# Design review: an antibody Fv against a Halorientalis CHAD domain-containing protein

The starting design is an antibody Fv that sits across a largely helical surface of a CHAD domain-containing protein from Halorientalis.

Target sequence: MRQERTGIAKAHRQLLLASELTVDRRLAERLADLAHQVGELPADGQHRGTVRTIEAQLRDLGRDDHPDVRAAVDRARTLLVAYRDRPD

Starting design: VH: QVQLVQSGAEVKKPGSSVKVSCKASGGTFSFRFVSWVRQAPGQGLEYLGEVFVDYGLANYNKKFKGRVTITADKSTSTAYMELSSLRSEDTAVYYCARNRYVNGIITFGLAYWGQGTMVTVSS VL: DVVMTQSPLSLPVTLGQPASISCRSSQSLLLKGGNTFLNWFQQRPGQSPRRLIYKLSNRDSGVPDRFSGSGSGTDFTLKISRVEAEDVGVYYCMQDLQLPYTFGQGTKLEIK

In silico complex, binder last:
């Protein structure tokens, strides 16, 4: 249970870091909102559709921002894919 | 004005557990990290871990190998740190600390500190 | 873990004179976008730590302007332009770029 939520905790933190790093206020607010959606994910694997939607939105974000924002977003995406692909 | 008020001093025997509380007042408790840092007598500062209070998402310093558990109760604006399997080298002052917002964005770091809780582990 | 190394560990200073404390990190704390995740804390005798400086050079609210932070990606300095009696205590650098957060050993500032 603690181990299952480690990936969510790390992804959540990376999105808040990305939100802190960008100078684009609208992007910062969007990243914080996506971070909170990630933080609400339960430990069980029943939310694959929700995770897929969050990951897709993240894929489009940060493309035109500086590389530190993109790197944090990409780390969060990697962690979310791992969470989605976990066995029930 | 943000204030973090911690529970009182504790004396514990080796092998037992201690749970220290950190109650926040002044400002919001939600959407914050509460972190824990300890200081052994005459020594420096050591980070234990953090919890994001709304979701109970915690990150731990692996040095403690699962002996530390950090939780939060949003309804009472209180965070907790529990350290198990106590040893004499765990004798320290334990501090809670919290991040802040800048312009509506969460800013990491240890901006506000509690008063500290002395935990003494002795036979 | 990122190792933080402070010097000197003991710093006797005459009132009204400047003081300078160095900190070095084992890894760069500077991100490509310009943010440097280096903090300075002051711990007066018998008190909790108090943050003075965050992100290299930003003073926290209520921190006197005689305190300033500067540095590169791995080498950092806290300066006190004119030491006052209330500045006695231990000063710590800390990195918050990656977990676990790690602190320097501390520098004890004393009045001669």
């Amino acid at each position: 249970m603690r181990q299952e939520r480690t990936g969510i905790a790390k992804a959540h933190r990376q999105l808040l870091l990305a939100s802190e790093l960008t100078v684009d206020r609208r992007l910062a607010e969007r990243l914080a909102d996506l971070a909170h959606q990630v933080g609400e994910l339960p430990a069980d694997g029943q939310h694959r559709g929700t995770v897929r939607t969050i990951e897709a939105q993240l894929r489009d974000l940060g493309r035109d921002d500086h590389p530190d924002v993109r790197a944090a977003v990409d780390r969060a995406r990697t962690l979310l894919v791992a969470y989605r692909d976990r066995p029930d | 004005q943000v204030q973090l008020v911690q529970s009182g001093a504790e004396v514990k025997k080796p092998g037992s557990s201690v749970k220290v509380s950190c109650k926040a007042s002044g400002g919001t408790f939600s959407f914050r990290f509460v972190s824990w840092v300890r200081q052994a007598p005459g020594q420096g500062l050591e980070y234990l871990g953090e919890v994001f209070v709304d979701y109970g998402l915690a990150n731990y310093n692996k040095k403690f190998k699962g002996r530390v558990t950090i939780t939060a109760d949003k309804s009472t604006s209180t965070a907790y740190m529990e350290l198990s399997s106590l040893r004499s080298e765990d004798t320290a002052v334990y501090y809670c600390a919290r991040n802040r917002y800048v312009n509506g964005i969460i800013t990491f770091g240890l901006a506000y500190w509690g008063q500290g809780t002395m935990v003494t582990v002795s036979s | 873990d990122v190792v933080m190394t402070q010097s000197p560990l003991s710093l006797p200073v005459t009132l009204g004179q400047p003081a300078s404390i160095s900190c070095r990190s084992s890894q760069s704390l500077l991100l490509k976008g310009g943010n440097t995740f280096l903090n300075w804390f002051q711990q007066r005798p018998g008190q909790s730590p108090r943050r003075l400086i965050y992100k290299l050079s930003n003073r926290d609210s209520g921190v006197p302007d005689r305190f300033s932070g500067s540095g590169s990606g791995t080498d950092f300095t806290l300066k006190i332009s004119r030491v006052e009696a209330e500045d006695v205590g231990v000063y710590y650098c800390m990195q918050d770029l990656q977990l676990p957060y790690t602190f320097g050993q501390g520098t004890k500032l004393e009045i001669k």

Residues are numbered sequentially along each chain. The heavy-chain CDR-H2 loop covers target His12, His36 and their neighbours, while CDR-H3 lies over target Leu16, Leu17 and Glu20. The light-chain CDR-L1 loop meets target Leu21, Pro67 and Asp68. Salt bridges join heavy-chain Glu50 to target Arg13 and light-chain Lys55 to target Glu20.

However reasonable they look, all structures and binding effects here are computed, not measured. Each variant is made from and compared with the reference, the best design up to that point.

## Light-chain L31Y

L31Y in CDR-L1 is expected to reduce affinity sharply. The leucine rests against target Leu21 and Asp68, and with tyrosine the Fv cannot be placed reliably. The larger ring may not fit between these two stretches of the target.

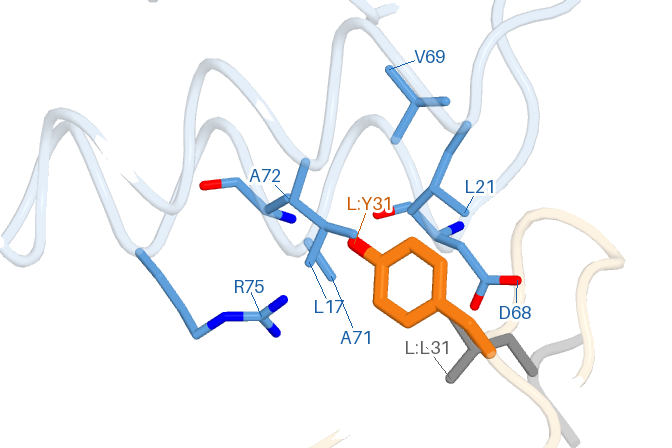
Light-chain L31Y is overlaid on the reference pose near target Leu17, Leu21 and Asp68, with the old side chain gray, the new one orange and target residues blue. Each close-up shows one of several predicted models, with close polar atoms joined by dashes; the text goes by what most predictions agree on, which may be fewer bonds.

## Heavy-chain I105D

The CDR-H3 edit I105D is far inferior by the score. Isoleucine lies against target Glu20 and Ala28, whereas the variant has no dependable pose. Aspartate would remove nonpolar surface and put a negative charge beside the target's glutamate, and either could be costly.

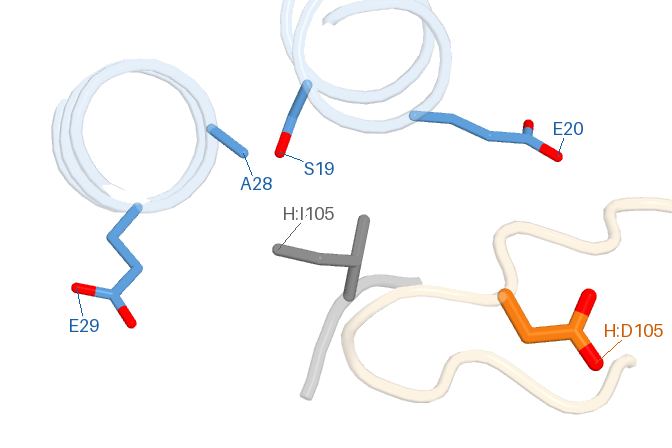
Heavy-chain I105D is overlaid on the reference pose beside target Ser19, Glu20, Ala28 and Glu29.

## Light-chain L99T

With L99T in CDR-L3, the design is inferior by the score. Leucine leans on target Arg13, and the variant's placement is uncertain. The shorter, more polar threonine may cover the arginine's hydrocarbon stem less well.

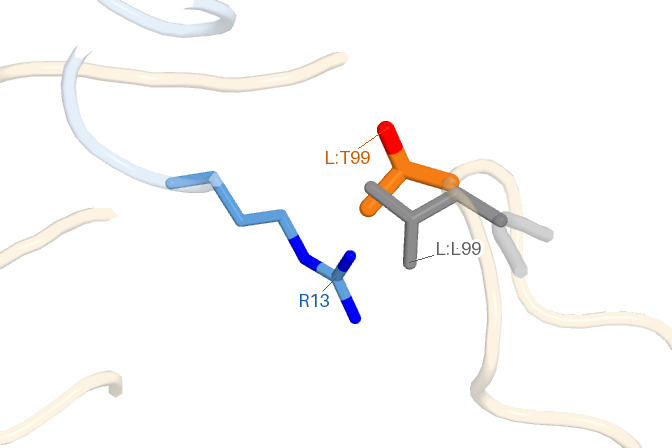
Light-chain L99T is shown with target Arg13.

## Heavy-chain T107E

T107E in CDR-H3 is expected to enhance affinity, and this variant becomes the reference. Threonine and glutamate alike only graze target Glu20. The contacts do not explain the gain, particularly as the edit brings like charges near each other.

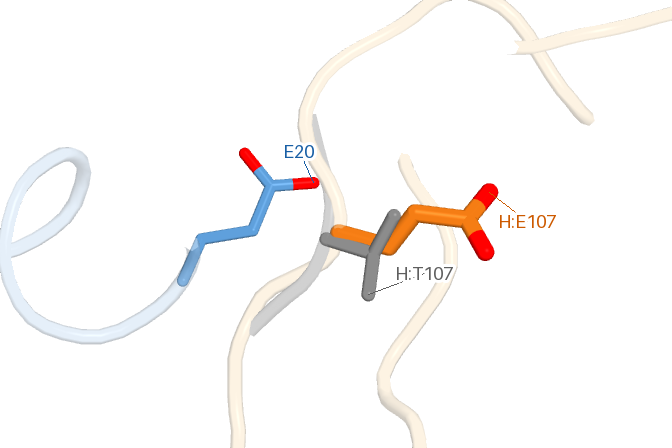
Heavy-chain T107E is shown with target Glu20.

## Heavy-chain F108L + light-chain L99Y

Heavy-chain F108L + light-chain L99Y is far inferior by the score. In the reference, heavy-chain Phe108 nestles among target Arg13, Leu16 and Leu17 and has a backbone hydrogen bond with target Glu20. Light-chain Leu99 also touches that arginine. The variant yields no trustworthy pose. Shrinking one neighbour of the arginine while enlarging another may spoil the fit, but neither edit can be blamed alone.

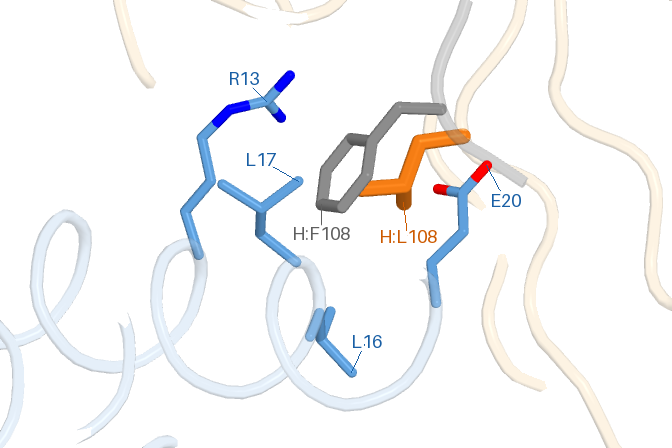
Heavy-chain F108L appears among target Arg13, Leu16, Leu17 and Glu20.

## Heavy-chain F52D + F108L

Together, F52D + F108L are expected to reduce affinity greatly. Heavy-chain Phe52 in CDR-H2 spans target His12, Leu16 and His36, while aspartate keeps only His12, to which it adds a hydrogen bond. Heavy-chain Leu108 retains the phenylalanine's contacts except for target Leu16.

Elsewhere, heavy-chain Phe31 loses target His36, heavy-chain Tyr55 loses its hydrogen bond to that histidine's backbone, and light-chain Gly33 loses its backbone bond with target Asp68. Both edits withdraw from target Leu16, suggesting that covering this leucine matters, though their effects cannot be separated.

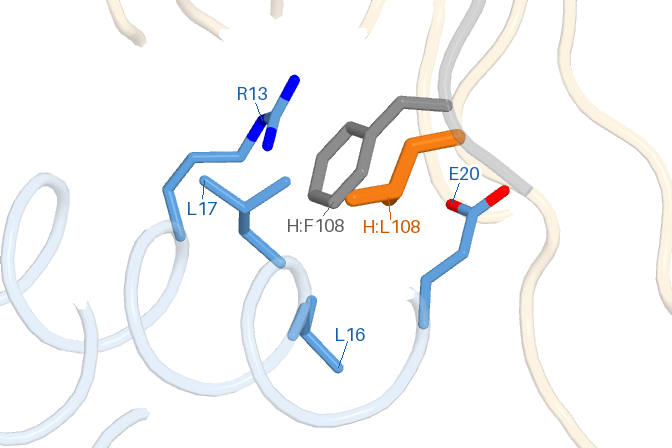
The heavy-chain F108L edit of this pair is shown with target Arg13, Leu16, Leu17 and Glu20.

## Light-chain G33R

By the score, G33R in CDR-L1 is far inferior to the reference. Glycine forms a backbone hydrogen bond with target Asp68, and no reliable arrangement emerges with arginine. The loop may need glycine's small size or backbone freedom to approach so closely.

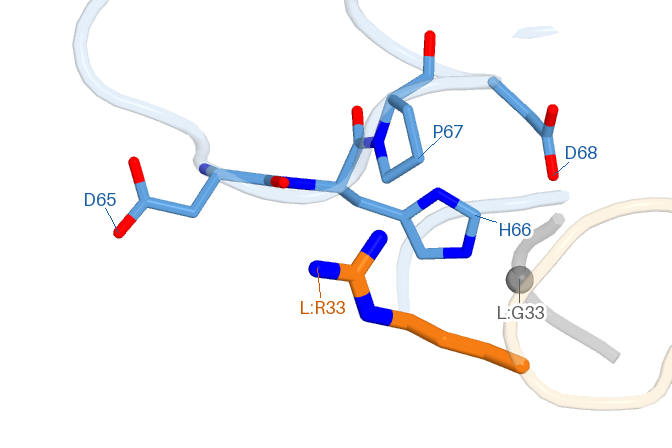
Light-chain G33R is overlaid on the reference pose near target Asp65, His66, Pro67 and Asp68.

## Light-chain L31H

A large reduction in affinity is expected from L31H. The leucine's contacts with target Leu21 and Asp68 give way to an uncertain pose. Histidine and tyrosine both bring flat rings with polar atoms, so this site appears to prefer an aliphatic side chain.

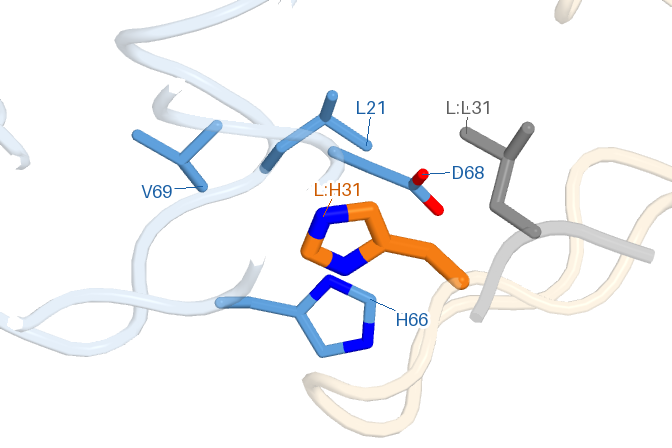
Light-chain L31H is shown with target Leu21, His66, Asp68 and Val69.

## Light-chain Y101A

Y101A in CDR-L3 is expected to leave affinity about unchanged and is not carried forward. Tyrosine hydrogen-bonds to target Arg13, while alanine makes no consistent contact. The arginine instead gains a backbone hydrogen bond with light-chain Asp96 and contact with heavy-chain Phe33. Light-chain Phe37 also reaches target Glu20, while heavy-chain Tyr55 loses its bond to the backbone of target His36. These gains and losses may roughly cancel.

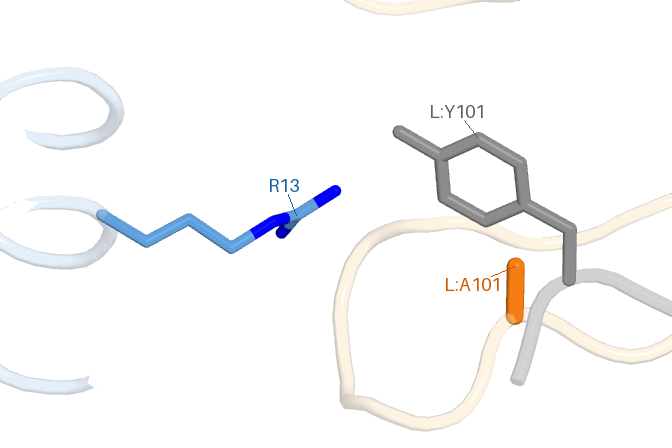
Light-chain Y101A is shown with target Arg13.

## Heavy-chain E50W

The CDR-H2 edit E50W is about level by the score, so the reference stands. The salt bridge to target Arg13 disappears, and tryptophan lies against target Leu17 in a different pose. New hydrophobic contact may offset the lost charge pair, although the changed pose complicates the comparison.

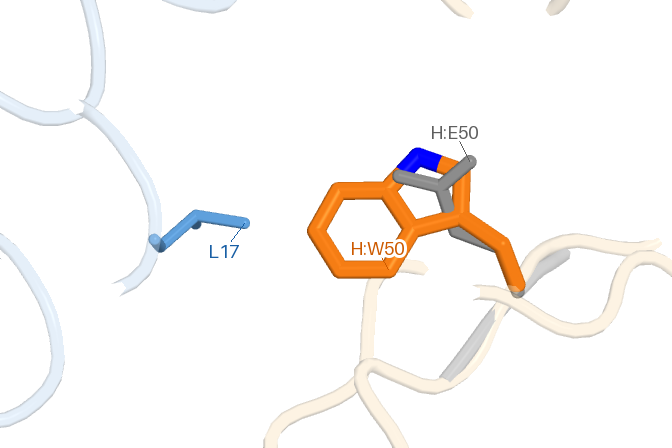
Heavy-chain E50W is shown with target Leu17, with the reference binder overlaid on the new pose.

## Heavy-chain F31N

F31N in CDR-H1 is superior by the score and joins heavy-chain T107E in the reference. Phenylalanine rests against target His36, whereas asparagine hydrogen-bonds to it. Heavy-chain Tyr55 gives up its bond to that histidine's backbone. Histidine can donate or accept hydrogen bonds, so a small amide may suit this spot better than a large nonpolar ring.

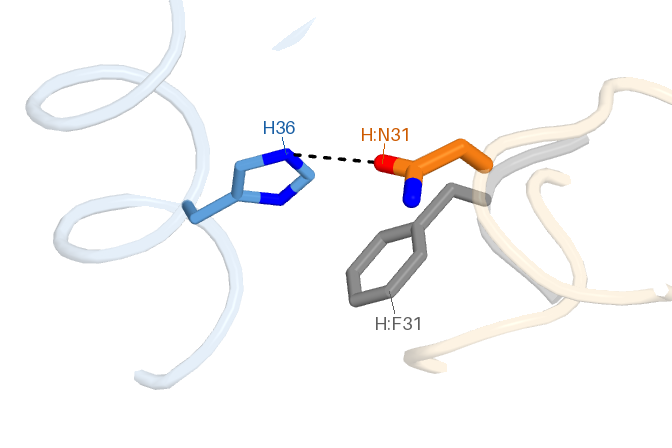
Heavy-chain F31N is shown with target His36.

## Heavy-chain R32L

R32L, also in CDR-H1, is expected to reduce affinity steeply. The arginine has no persistent contact with the target, yet the leucine variant cannot be positioned with confidence. Direct contacts offer no explanation, though an effect on loop shape or overall charge is possible.

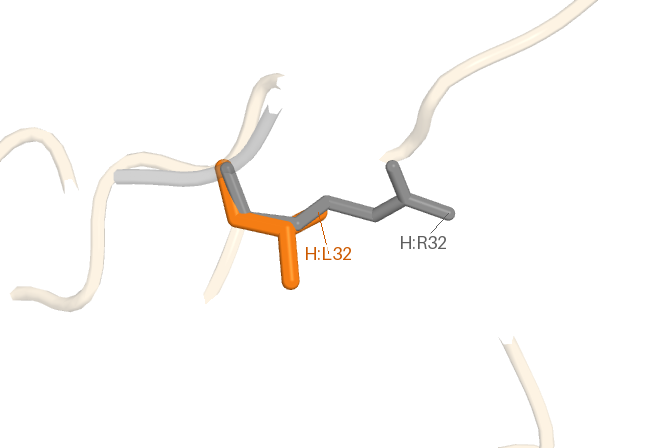
Heavy-chain R32L is overlaid on the reference pose, with no target residue close enough to draw.

## Heavy-chain E50Q

The E50Q variant is inferior by the score. Glutamine keeps glutamate's shape without its charge. The salt bridge to target Arg13 is lost, the new side chain finds no lasting partner, and the pose changes. Taken with E50W, this suggests that losing the bridge is costly unless another contact compensates.

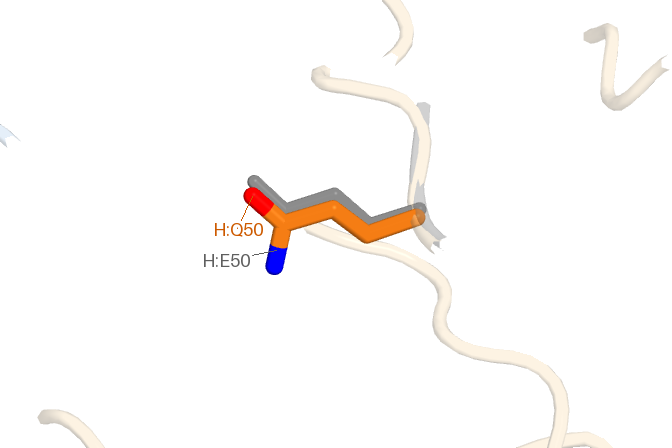
Heavy-chain E50Q is shown with the reference binder overlaid on the new pose and no target residue near enough to draw.

## Heavy-chain F52H + Y55L

F52H + Y55L in CDR-H2 is expected to reduce affinity. Heavy-chain His52 keeps target His12 but loses Leu16 and His36. Heavy-chain Leu55 preserves the backbone bond with target Arg5 and contacts with His12, Gly39 and Glu40, but neither touches nor hydrogen-bonds to target His36.

Heavy-chain Phe33 and Leu57 pick up target His12 and Gly39, respectively, while heavy-chain Ile105 loses target Glu20. Poorer coverage of target Leu16 and His36 is a plausible cause, with each edit's share unknown.

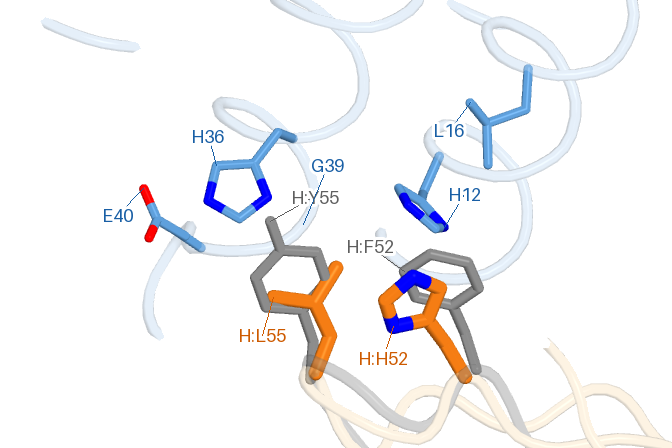
Heavy-chain F52H + Y55L is shown with target His12, Leu16, His36, Gly39 and Glu40.

## Heavy-chain N59I + light-chain N35T

Heavy-chain N59I + light-chain N35T is expected to enhance affinity, and both edits enter the reference. In CDR-H2, heavy-chain Asn59 only brushes target Ala9, Lys10 and Arg13, while isoleucine settles against the alanine and lysine. In CDR-L1, light-chain Asn35 has only marginal contact with target Leu21 in the preceding reference, and threonine sits more fully against it. Both branched side chains add nonpolar surface, which may improve the fit, but either could account for the gain.

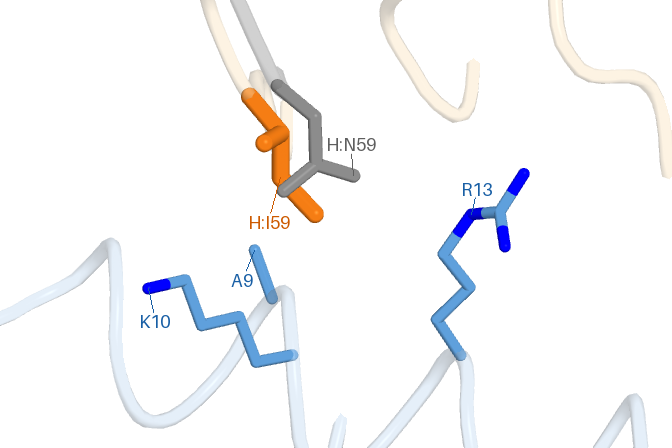
Heavy-chain N59I is shown with target Ala9, Lys10 and Arg13.

## Heavy-chain F31N + N59I + T107E with light-chain N35T

The best design overall carries these four edits. It is far superior to the start by the score, and its interface is predicted with confidence.

Final design: VH: QVQLVQSGAEVKKPGSSVKVSCKASGGTFSNRFVSWVRQAPGQGLEYLGEVFVDYGLAIYNKKFKGRVTITADKSTSTAYMELSSLRSEDTAVYYCARNRYVNGIIEFGLAYWGQGTMVTVSS VL: DVVMTQSPLSLPVTLGQPASISCRSSQSLLLKGGTTFLNWFQQRPGQSPRRLIYKLSNRDSGVPDRFSGSGSGTDFTLKISRVEAEDVGVYYCMQDLQLPYTFGQGTKLEIK

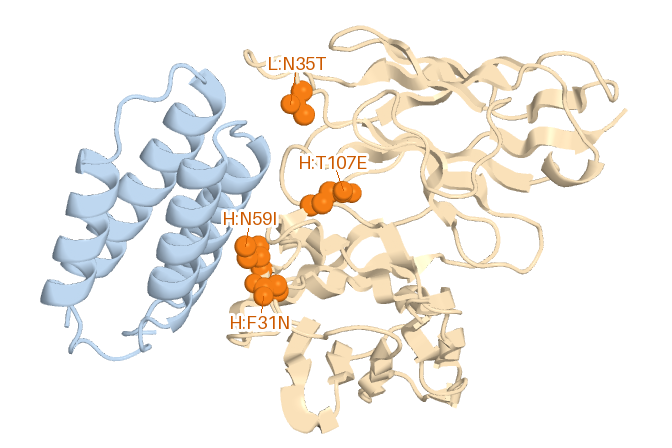
The whole final complex is shown with the target pale blue, the binder pale orange and the side chains that differ from the start as orange spheres.

## What this target wants from a binder

The predictions favor hydrophobic cover over target Leu16, Leu17 and Leu21, supplied by aromatic heavy-chain Phe52 and Phe108 and aliphatic light-chain Leu31. Heavy-chain Tyr55 extends the cover to target His12 and His36, though the evidence for all three rings comes from paired edits. Aliphatic side chains are also preferred at heavy-chain 105 and light-chain 99, and heavy-chain Ile59 and light-chain Thr35 are favored as a pair.

Among polar residues, the predictions favor heavy-chain Asn31 as a hydrogen-bond partner for target His36, and heavy-chain Glu50 opposite target Arg13 in this pose. Heavy-chain Arg32 and Glu107 are preferred for reasons the contacts do not reveal, while light-chain Tyr101 appears replaceable by alanine.

They disfavor polar rings at light-chain 31, arginine in place of light-chain Gly33, an acid at heavy-chain 105, and edits that uncover target Leu16 or remove the salt bridge to target Arg13 without a compensating contact.